Design review of a minibinder against a DUF2442 domain-containing protein from Clostridia

Target sequence: MIPPALIQVYADKERDYAIICQFVDGKVTRYDMKKLLYGVFEPLRDKEVFKNTLTILDNTAAWDLTGKRDETNCLTIDPWTLYNAEDITSDMIH

Starting binder: MSELTAEFVERARPFYSPKDVERIRIQNEFLERMPPKAREREIRFLEEGDPNQFQLESPETEEERRAALRRLARLLLEFLRRIEEEENA

Predicted starting complex, target first:
């Protein structure tokens, strides 16, 4: 079973190293990656890289470090991880 | 679907696939439900020109994708401004 499709993603303007994810069913989540920026994710410690290489690829959040949208060279997050992250829907529509 | 959302869906239709138009409709309905302070944040986000990573399937090249995303940001911003005009009328 797969989660509802991701419609939009962007870097959170209020919390460094977090992304905001909006799903087709109306759910909005915040995924905080601050404690995960090591190993393959280390390039994302640069805030401009974190913000400017973020995209949607194969229905999930990805960082396209090369600009070629090559799945083998993008850093991705499991779609279920994004869907089950902190639910901020109420903050966005109430 | 509100008349305003219907208007903007029709404005989007020539430029995006049917699947992308449906995503745009969903986004417009979401924006209509936002309280004024949340919409103000969205307006600021769109005006600042930060990358708007919206799921689009229509573009075939990266240049076309960037152009499509810029067009979408302008449509969403105009939509939000129209909501504010109607609320303040």
């Amino acid at each position: 079973m797969i989660p509802p499709a991701l419609i939009q993603v962007y870097a959170d303007k209020e919390r460094d190293y977090a992304i905001i994810c909006q799903f087709v069913d109306g759910k909005v989540t915040r995924y905080d990656m601050k404690k995960l920026l090591y190993g393959v994710f280390e390039p994302l410690r640069d805030k401009e890289v974190f913000k400017n290489t973020l995209t949607i690829l194969d229905n999930t959040a990805a960082w396209d470090l090369t600009g070629k949208r090559d799945e083998t060279n993008c850093l991705t997050i499991d779609p279920w991880t994004l869907y089950n992250a902190e639910d901020i829907t109420s903050d966005m529509i109430h | 679907m509100s008349e305003l959302t219907a208007e903007f869906v029709e404005r989007a239709r020539p430029f995006y696939s049917p699947k992308d138009v449906e995503r745009i409709r969903i986004q417009n309905e979401f924006l209509e439900r936002m309280p004024p302070k949340a919409r103000e944040r969205e307006i600021r986000f769109l005006e600042e020109g930060d990358p708007n990573q919206f799921q689009l399937e229509s573009p075939e090249t990266e240049e076309e994708r960037r152009a499509a995303l810029r067009r979408l940001a302008r449509l969403l911003l105009e939509f939000l401004r129209r909501i504010e005009e109607e609320e303040n009328a």

The site on this DUF2442 protein is built mainly from strands, including Ile7 to Tyr10 and the surface around Gln22 and Val28, and extends to the tail residues Met92 to His94. The binder lays its second helix across this surface, while its loop residues Gln53 and Gln55 pair with the target backbone. All structures and binding effects described here are computed, not measured. Each variant is built on and compared with the reference, meaning the best design so far.

P35L replaces a binder loop proline that rests against target Ile93 and His94. The substitution appears highly detrimental to predicted binding. The variant cannot be placed reliably on the target, perhaps because the loop needs proline's restricted backbone.

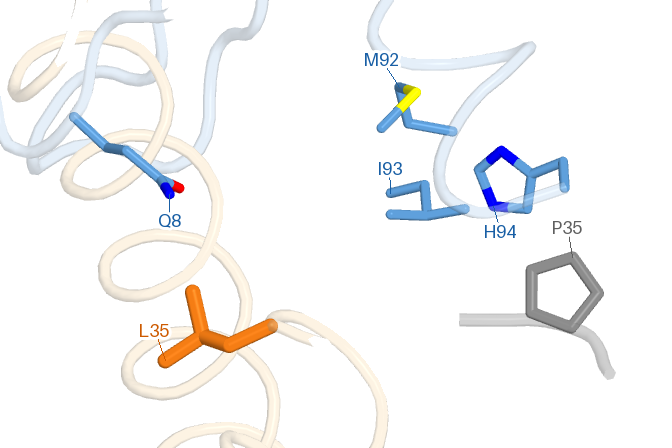
P35L is overlaid on the reference pose near target Met92, Ile93 and His94, with the old side chain gray, the new one orange and target residues blue. Dashes in these pictures mark polar contacts in a single prediction; some don't hold up in repeat predictions, and the text doesn't count them.

P35Y offers the same tail residues an aromatic ring in place of proline. Judged against the reference, it confers greatly diminished predicted binding. Again no dependable pose emerges, suggesting that proline's shape matters more than extra hydrophobic surface.

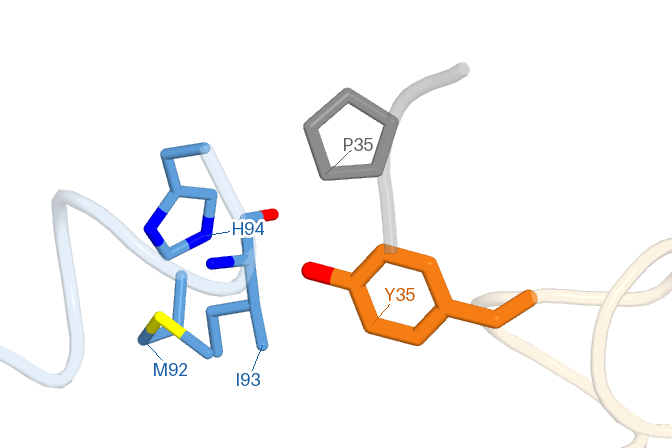
P35Y is overlaid on the reference pose beside target Met92, Ile93 and His94.

M34F changes the neighboring binder methionine, which only grazes target Met92 and Ile93. This variant is modelled to bind much worse. Its placement is uncertain, and a rigid ring may not fit where a flexible chain does.

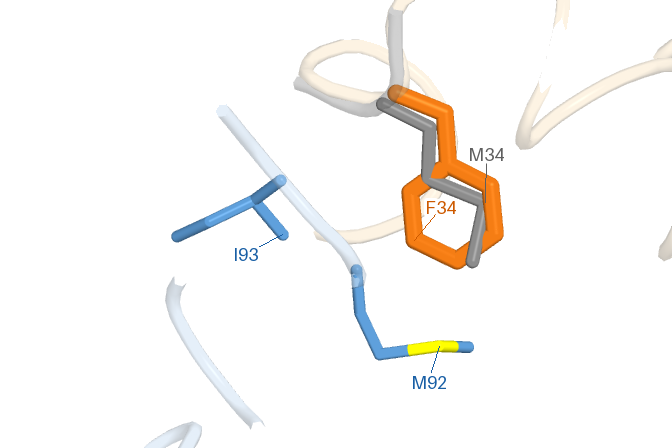
M34F is overlaid on the reference pose beside target Met92 and Ile93.

Q55N shortens a binder loop residue that pairs backbones with target Ile7, packs against Ile7 and Ile56, and hydrogen-bonds to Asn59. The variant is predicted to be a better binder and becomes the reference. Asn55 keeps these contacts and adds a hydrogen bond to the target Leu6 backbone, probably because the shorter side chain positions its amide better.

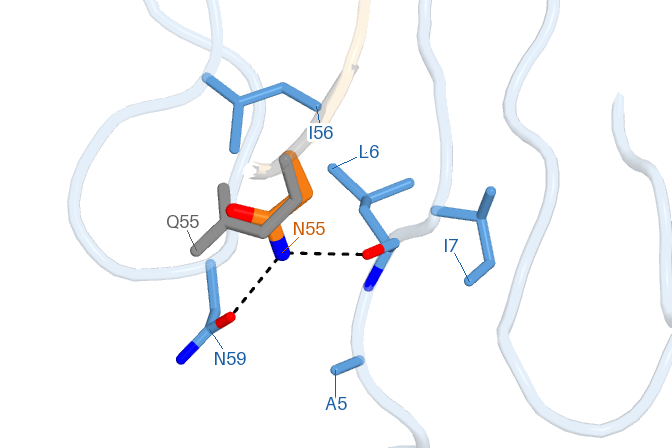
Q55N is shown with target Leu6, Ile7, Ile56 and Asn59.

I26R, E42R and N52L come together. Binder Ile26 lies against target Ile7, Glu42 skims target Gln8 and Tyr10, and the Asn52 backbone hydrogen-bonds to target Thr55. Given these substitutions, the binder is expected to bind far worse. No reliable pose remains; a charge beside hydrophobic Ile7 could be costly, but the effects cannot be separated.

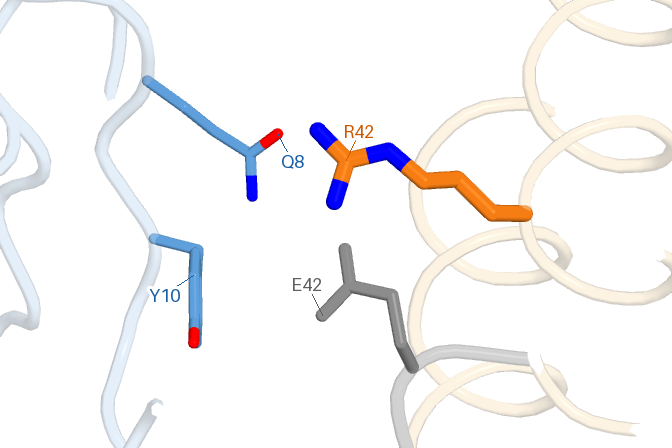
E42R is overlaid on the reference pose near target Gln8 and Tyr10.

I26L and F30L alter the second helix, where Ile26 meets target Ile7 and Phe30 spans target Gln22, Val28 and Ile93. With this pair, predicted affinity falls. Leu26 shifts to target Val24 and Leu30 loses Val28, and this altered packing seems to outweigh a new hydrogen bond from binder Glu42 to target Tyr10.

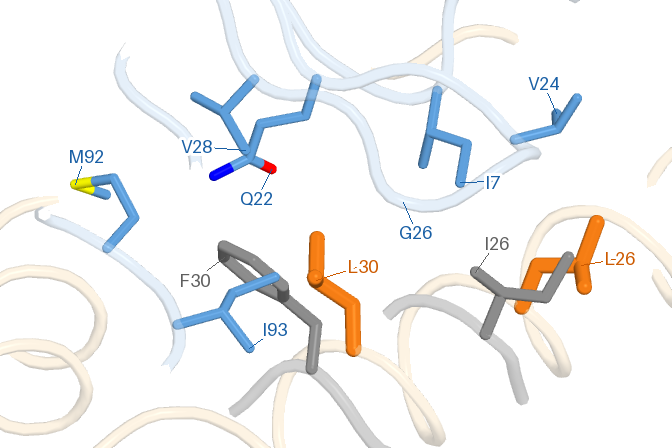
I26L and F30L are shown with target Ile7, Gln22, Val24, Val28 and Ile93.

F30M alone swaps that ring for a flexible chain. It appears detrimental to modelled binding. Met30 retains only target Gln22, although binder Ile26 gains target Val24. Methionine probably lacks the breadth to bridge the strands and tail.

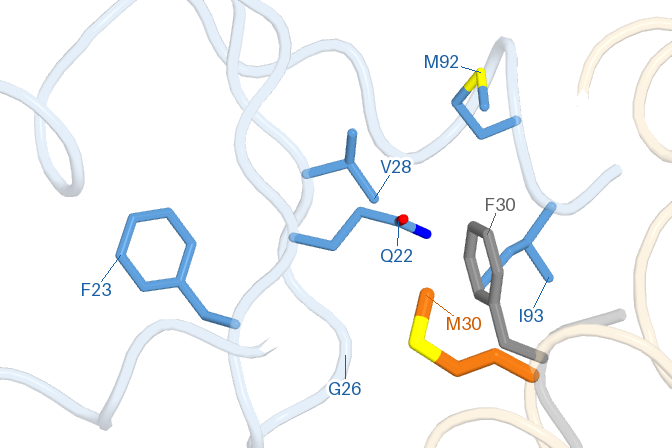
F30M is shown with target Gln22, Val28 and Ile93.

R41E and Q53N change binder Arg41, which brushes target Glu14, and Gln53, which pairs with the target Val9 backbone and now leans on Tyr10. Judged against the reference, they confer improved predicted binding, and both are carried forward. Asn53 keeps the pairing and packs against Val9 itself, while Glu41 has no lasting contact. Binder Pro35 loses target Ile93, and binder Glu48 loses its salt bridge to target Lys13. A closer loop fit is plausible, but neither substitution is tested alone.

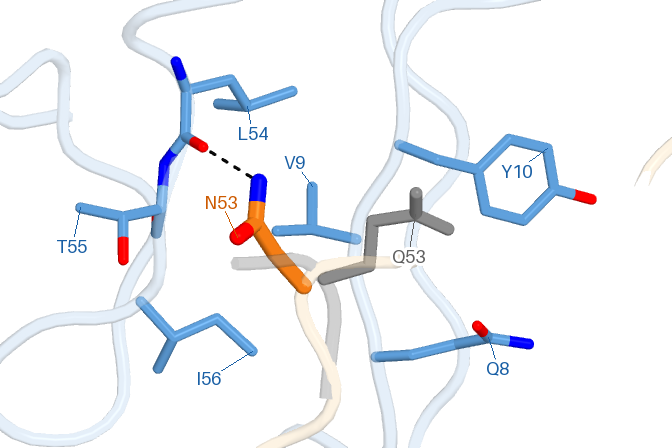
Q53N is shown with target Gln8, Val9, Tyr10 and Leu54.

F30V puts a small branched residue where the ring spans target Gln22, Val28 and Ile93. This variant is computed to bind much worse. Val30 reaches only Ile93, and contacts gained elsewhere do not compensate. Leucine, methionine and valine all lose Val28, which argues for phenylalanine's reach.

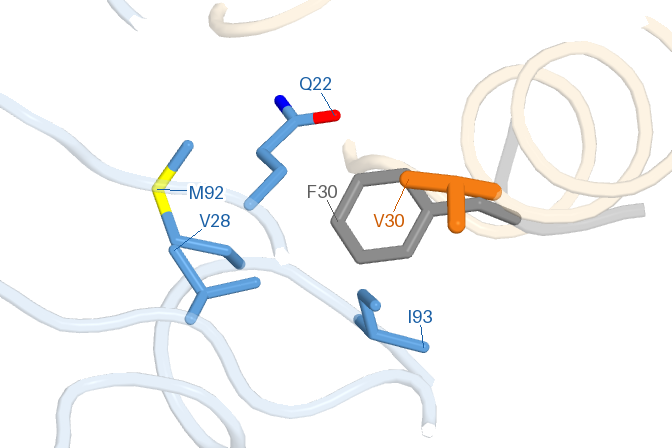
F30V is shown with target Gln22, Val28 and Ile93.

I26V trims a binder side chain that now touches target Ile7 and Val24. The variant is predicted to be a worse binder than the reference. Val26 keeps both partners, while binder Gln27 trades packing on target Ile7 for a hydrogen bond to Gln8. These contacts do not clearly explain the decline.

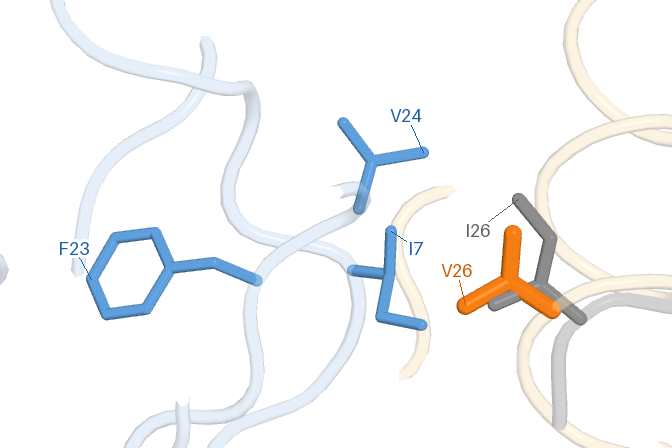
I26V is shown with target Ile7, Phe23 and Val24.

N53K places a long, charged chain at the loop position paired with target Val9. Given lysine here, the binder is expected to bind far worse. Lys53 keeps the pairing, packs against target Leu54 and hydrogen-bonds to the backbones of target Lys51 and Leu54, while binder Arg23 loses target Ile7. Partly burying the charge may cost more than the added bonds return.

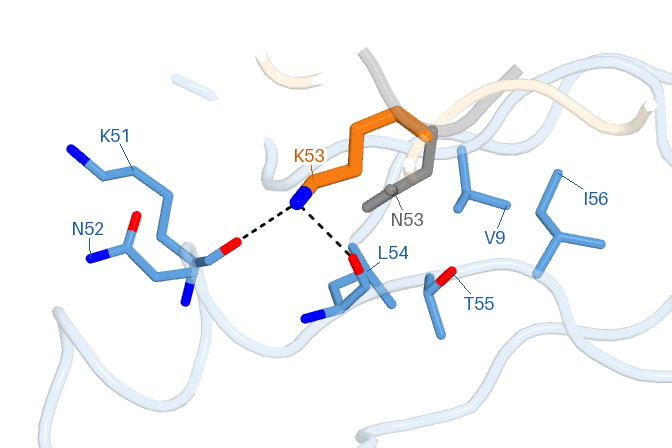
N53K is shown with target Val9, Lys51 and Leu54.

Q27F replaces a second-helix glutamine that touches target Ile7 and hydrogen-bonds to Gln22. With it, predicted affinity falls sharply. The ring contacts target Ile7, Gln8 and Gln22, but likely covers the two amides without offering a hydrogen-bond partner.

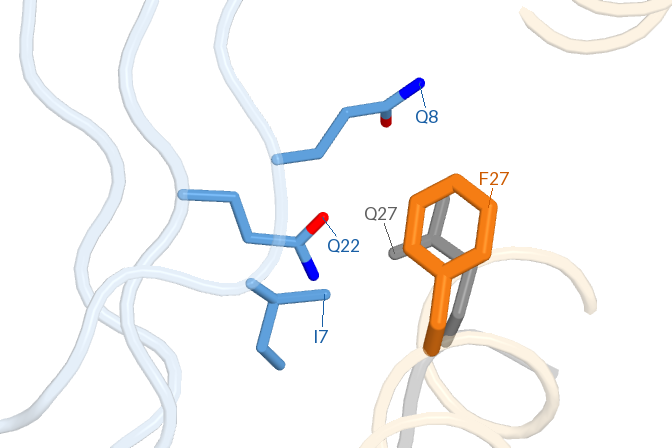
Q27F is shown with target Ile7, Gln8 and Gln22.

Q27I exchanges the same glutamine for a smaller hydrophobic residue. It appears strongly detrimental to computed binding. Ile27 hardly reaches target Ile7 or Gln22, and binder Arg33 loses its backbone bond to target His94. Both replacements point to a need for a polar group here.

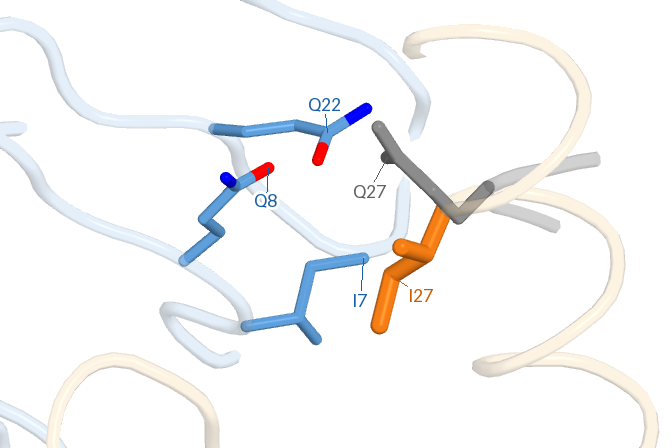
Q27I is shown with target Ile7, Gln8 and Gln22.

N53F brings a ring to the position paired with target Val9. Against the reference, it confers much weaker predicted binding. The backbone pairing disappears and Phe53 merely grazes target Tyr10. As with lysine, the loop seems to accommodate a large residue poorly.

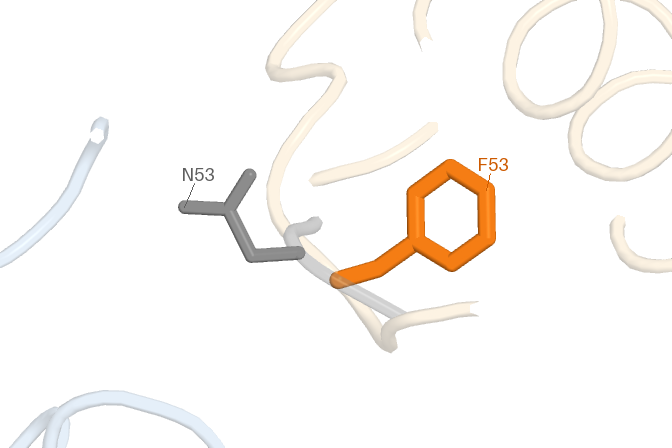
N53F is shown with the reference binder overlaid on the new pose and no target residue close enough to draw.

I26V, E42Q and F45M are combined. Binder Ile26 touches target Ile7 and Val24, while on the third helix Glu42 forms a salt bridge with target Lys13 and Phe45 packs against it. This variant is modelled to bind better and becomes the reference. Val26 keeps its partners, Gln42 hydrogen-bonds to target Tyr10, and Met45 lies against that ring. Binder Glu41 now packs against Lys13, and Phe30 adds target Gly26. Since I26V alone is unfavorable, the gain probably involves one or both third-helix changes engaging Tyr10.

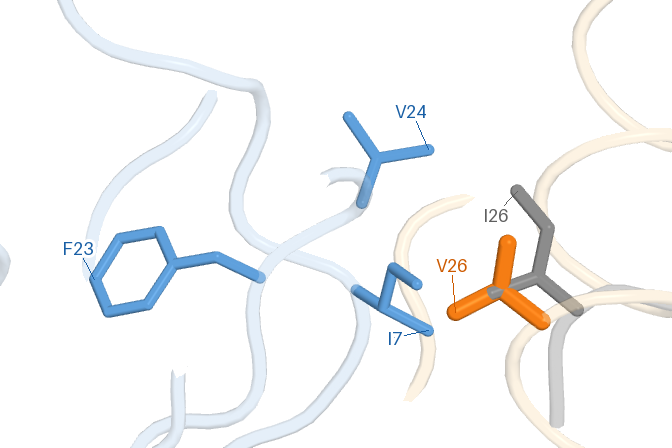
I26V is shown with target Ile7, Phe23 and Val24.

P51E and E60K alter two binder loop residues with no persistent target contact. The variant is predicted to be about as good a binder as the reference, which is retained. Binder Glu51 gains a salt bridge to target Lys51, perhaps too exposed to water to add much, and Lys60 remains unengaged.

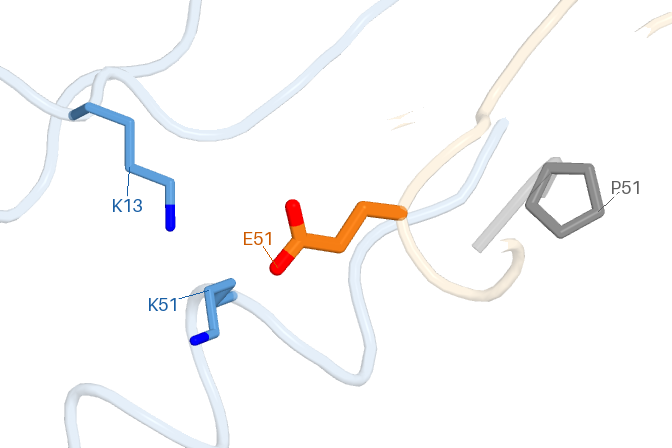
P51E is shown near target Lys13 and Lys51, with the reference binder overlaid on the new pose.

K19A and I43R change residues in the second and third helices, neither in steady contact with the target. Given both, the binder is expected to bind far worse. No trustworthy pose results, and contacts offer no explanation, though the binder's own fold may be disturbed.

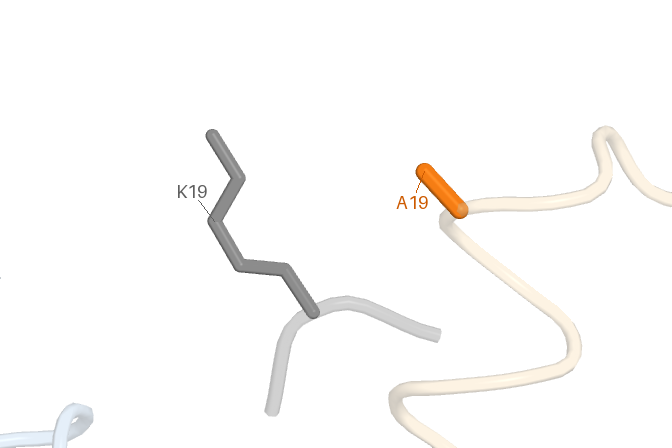
K19A is overlaid on the reference pose, with no target residue close enough to draw.

A38N replaces a third-helix alanine that has no regular target partner. With it, computed affinity falls. Asn38 touches target Met92 and hydrogen-bonds to the backbones of Asp91 and Met92. These gains do not explain the result, but asparagine's weaker preference for helices might.

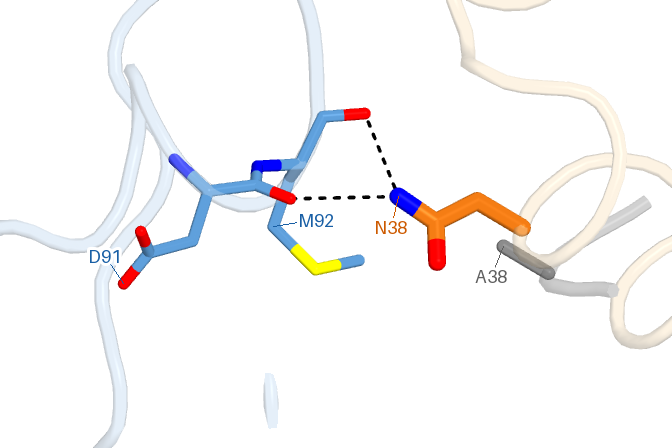
A38N is shown with target Asp91 and Met92.

V26W enlarges the binder residue facing target Ile7 and Val24. It appears highly detrimental to predicted binding. Trp26 adds target Asp25 and Gly26 and a hydrogen bond to the Val24 backbone, but binder Arg33 loses a hydrogen bond to target His94. The bulk may shift the helix.

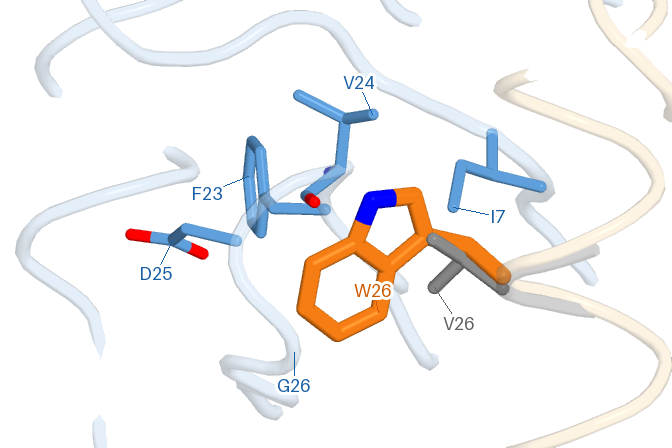
V26W is shown with target Ile7, Val24, Asp25 and Gly26.

The best design overall carries I26V, R41E, E42Q, F45M, Q53N and Q55N. It is predicted to bind far better than the start, with a confidently modelled interface.

Final binder: MSELTAEFVERARPFYSPKDVERIRVQNEFLERMPPKAREEQIRMLEEGDPNNFNLESPETEEERRAALRRLARLLLEFLRRIEEEENA

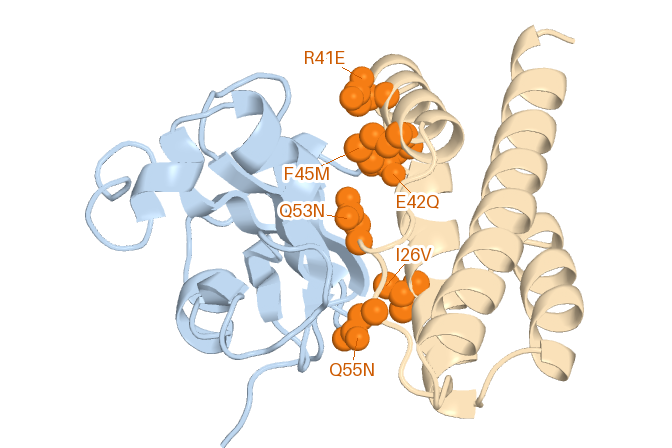
The final complex has the target in pale blue and the binder in pale orange, with side chains that differ from the start as orange spheres.

The predictions favor a binder loop that pairs with the backbone of target Val9 and Ile7, with compact asparagines at binder positions 53 and 55. On the second helix they favor a modest branched hydrophobic residue at 26, glutamine at 27 to bond with target Gln8 and Gln22, and phenylalanine at 30 to reach target Val28 and Ile93. Binder Met34 and Pro35 are best kept. On the third helix, the favored combination sets Glu41 against target Lys13, and Gln42 and Met45 against target Tyr10.

They disfavor bulky residues at binder positions 26 and 53, hydrophobic ones at 27, smaller ones at 30 and asparagine at 38. Added contacts alone are a poor guide, since several variants gain them while losing predicted affinity.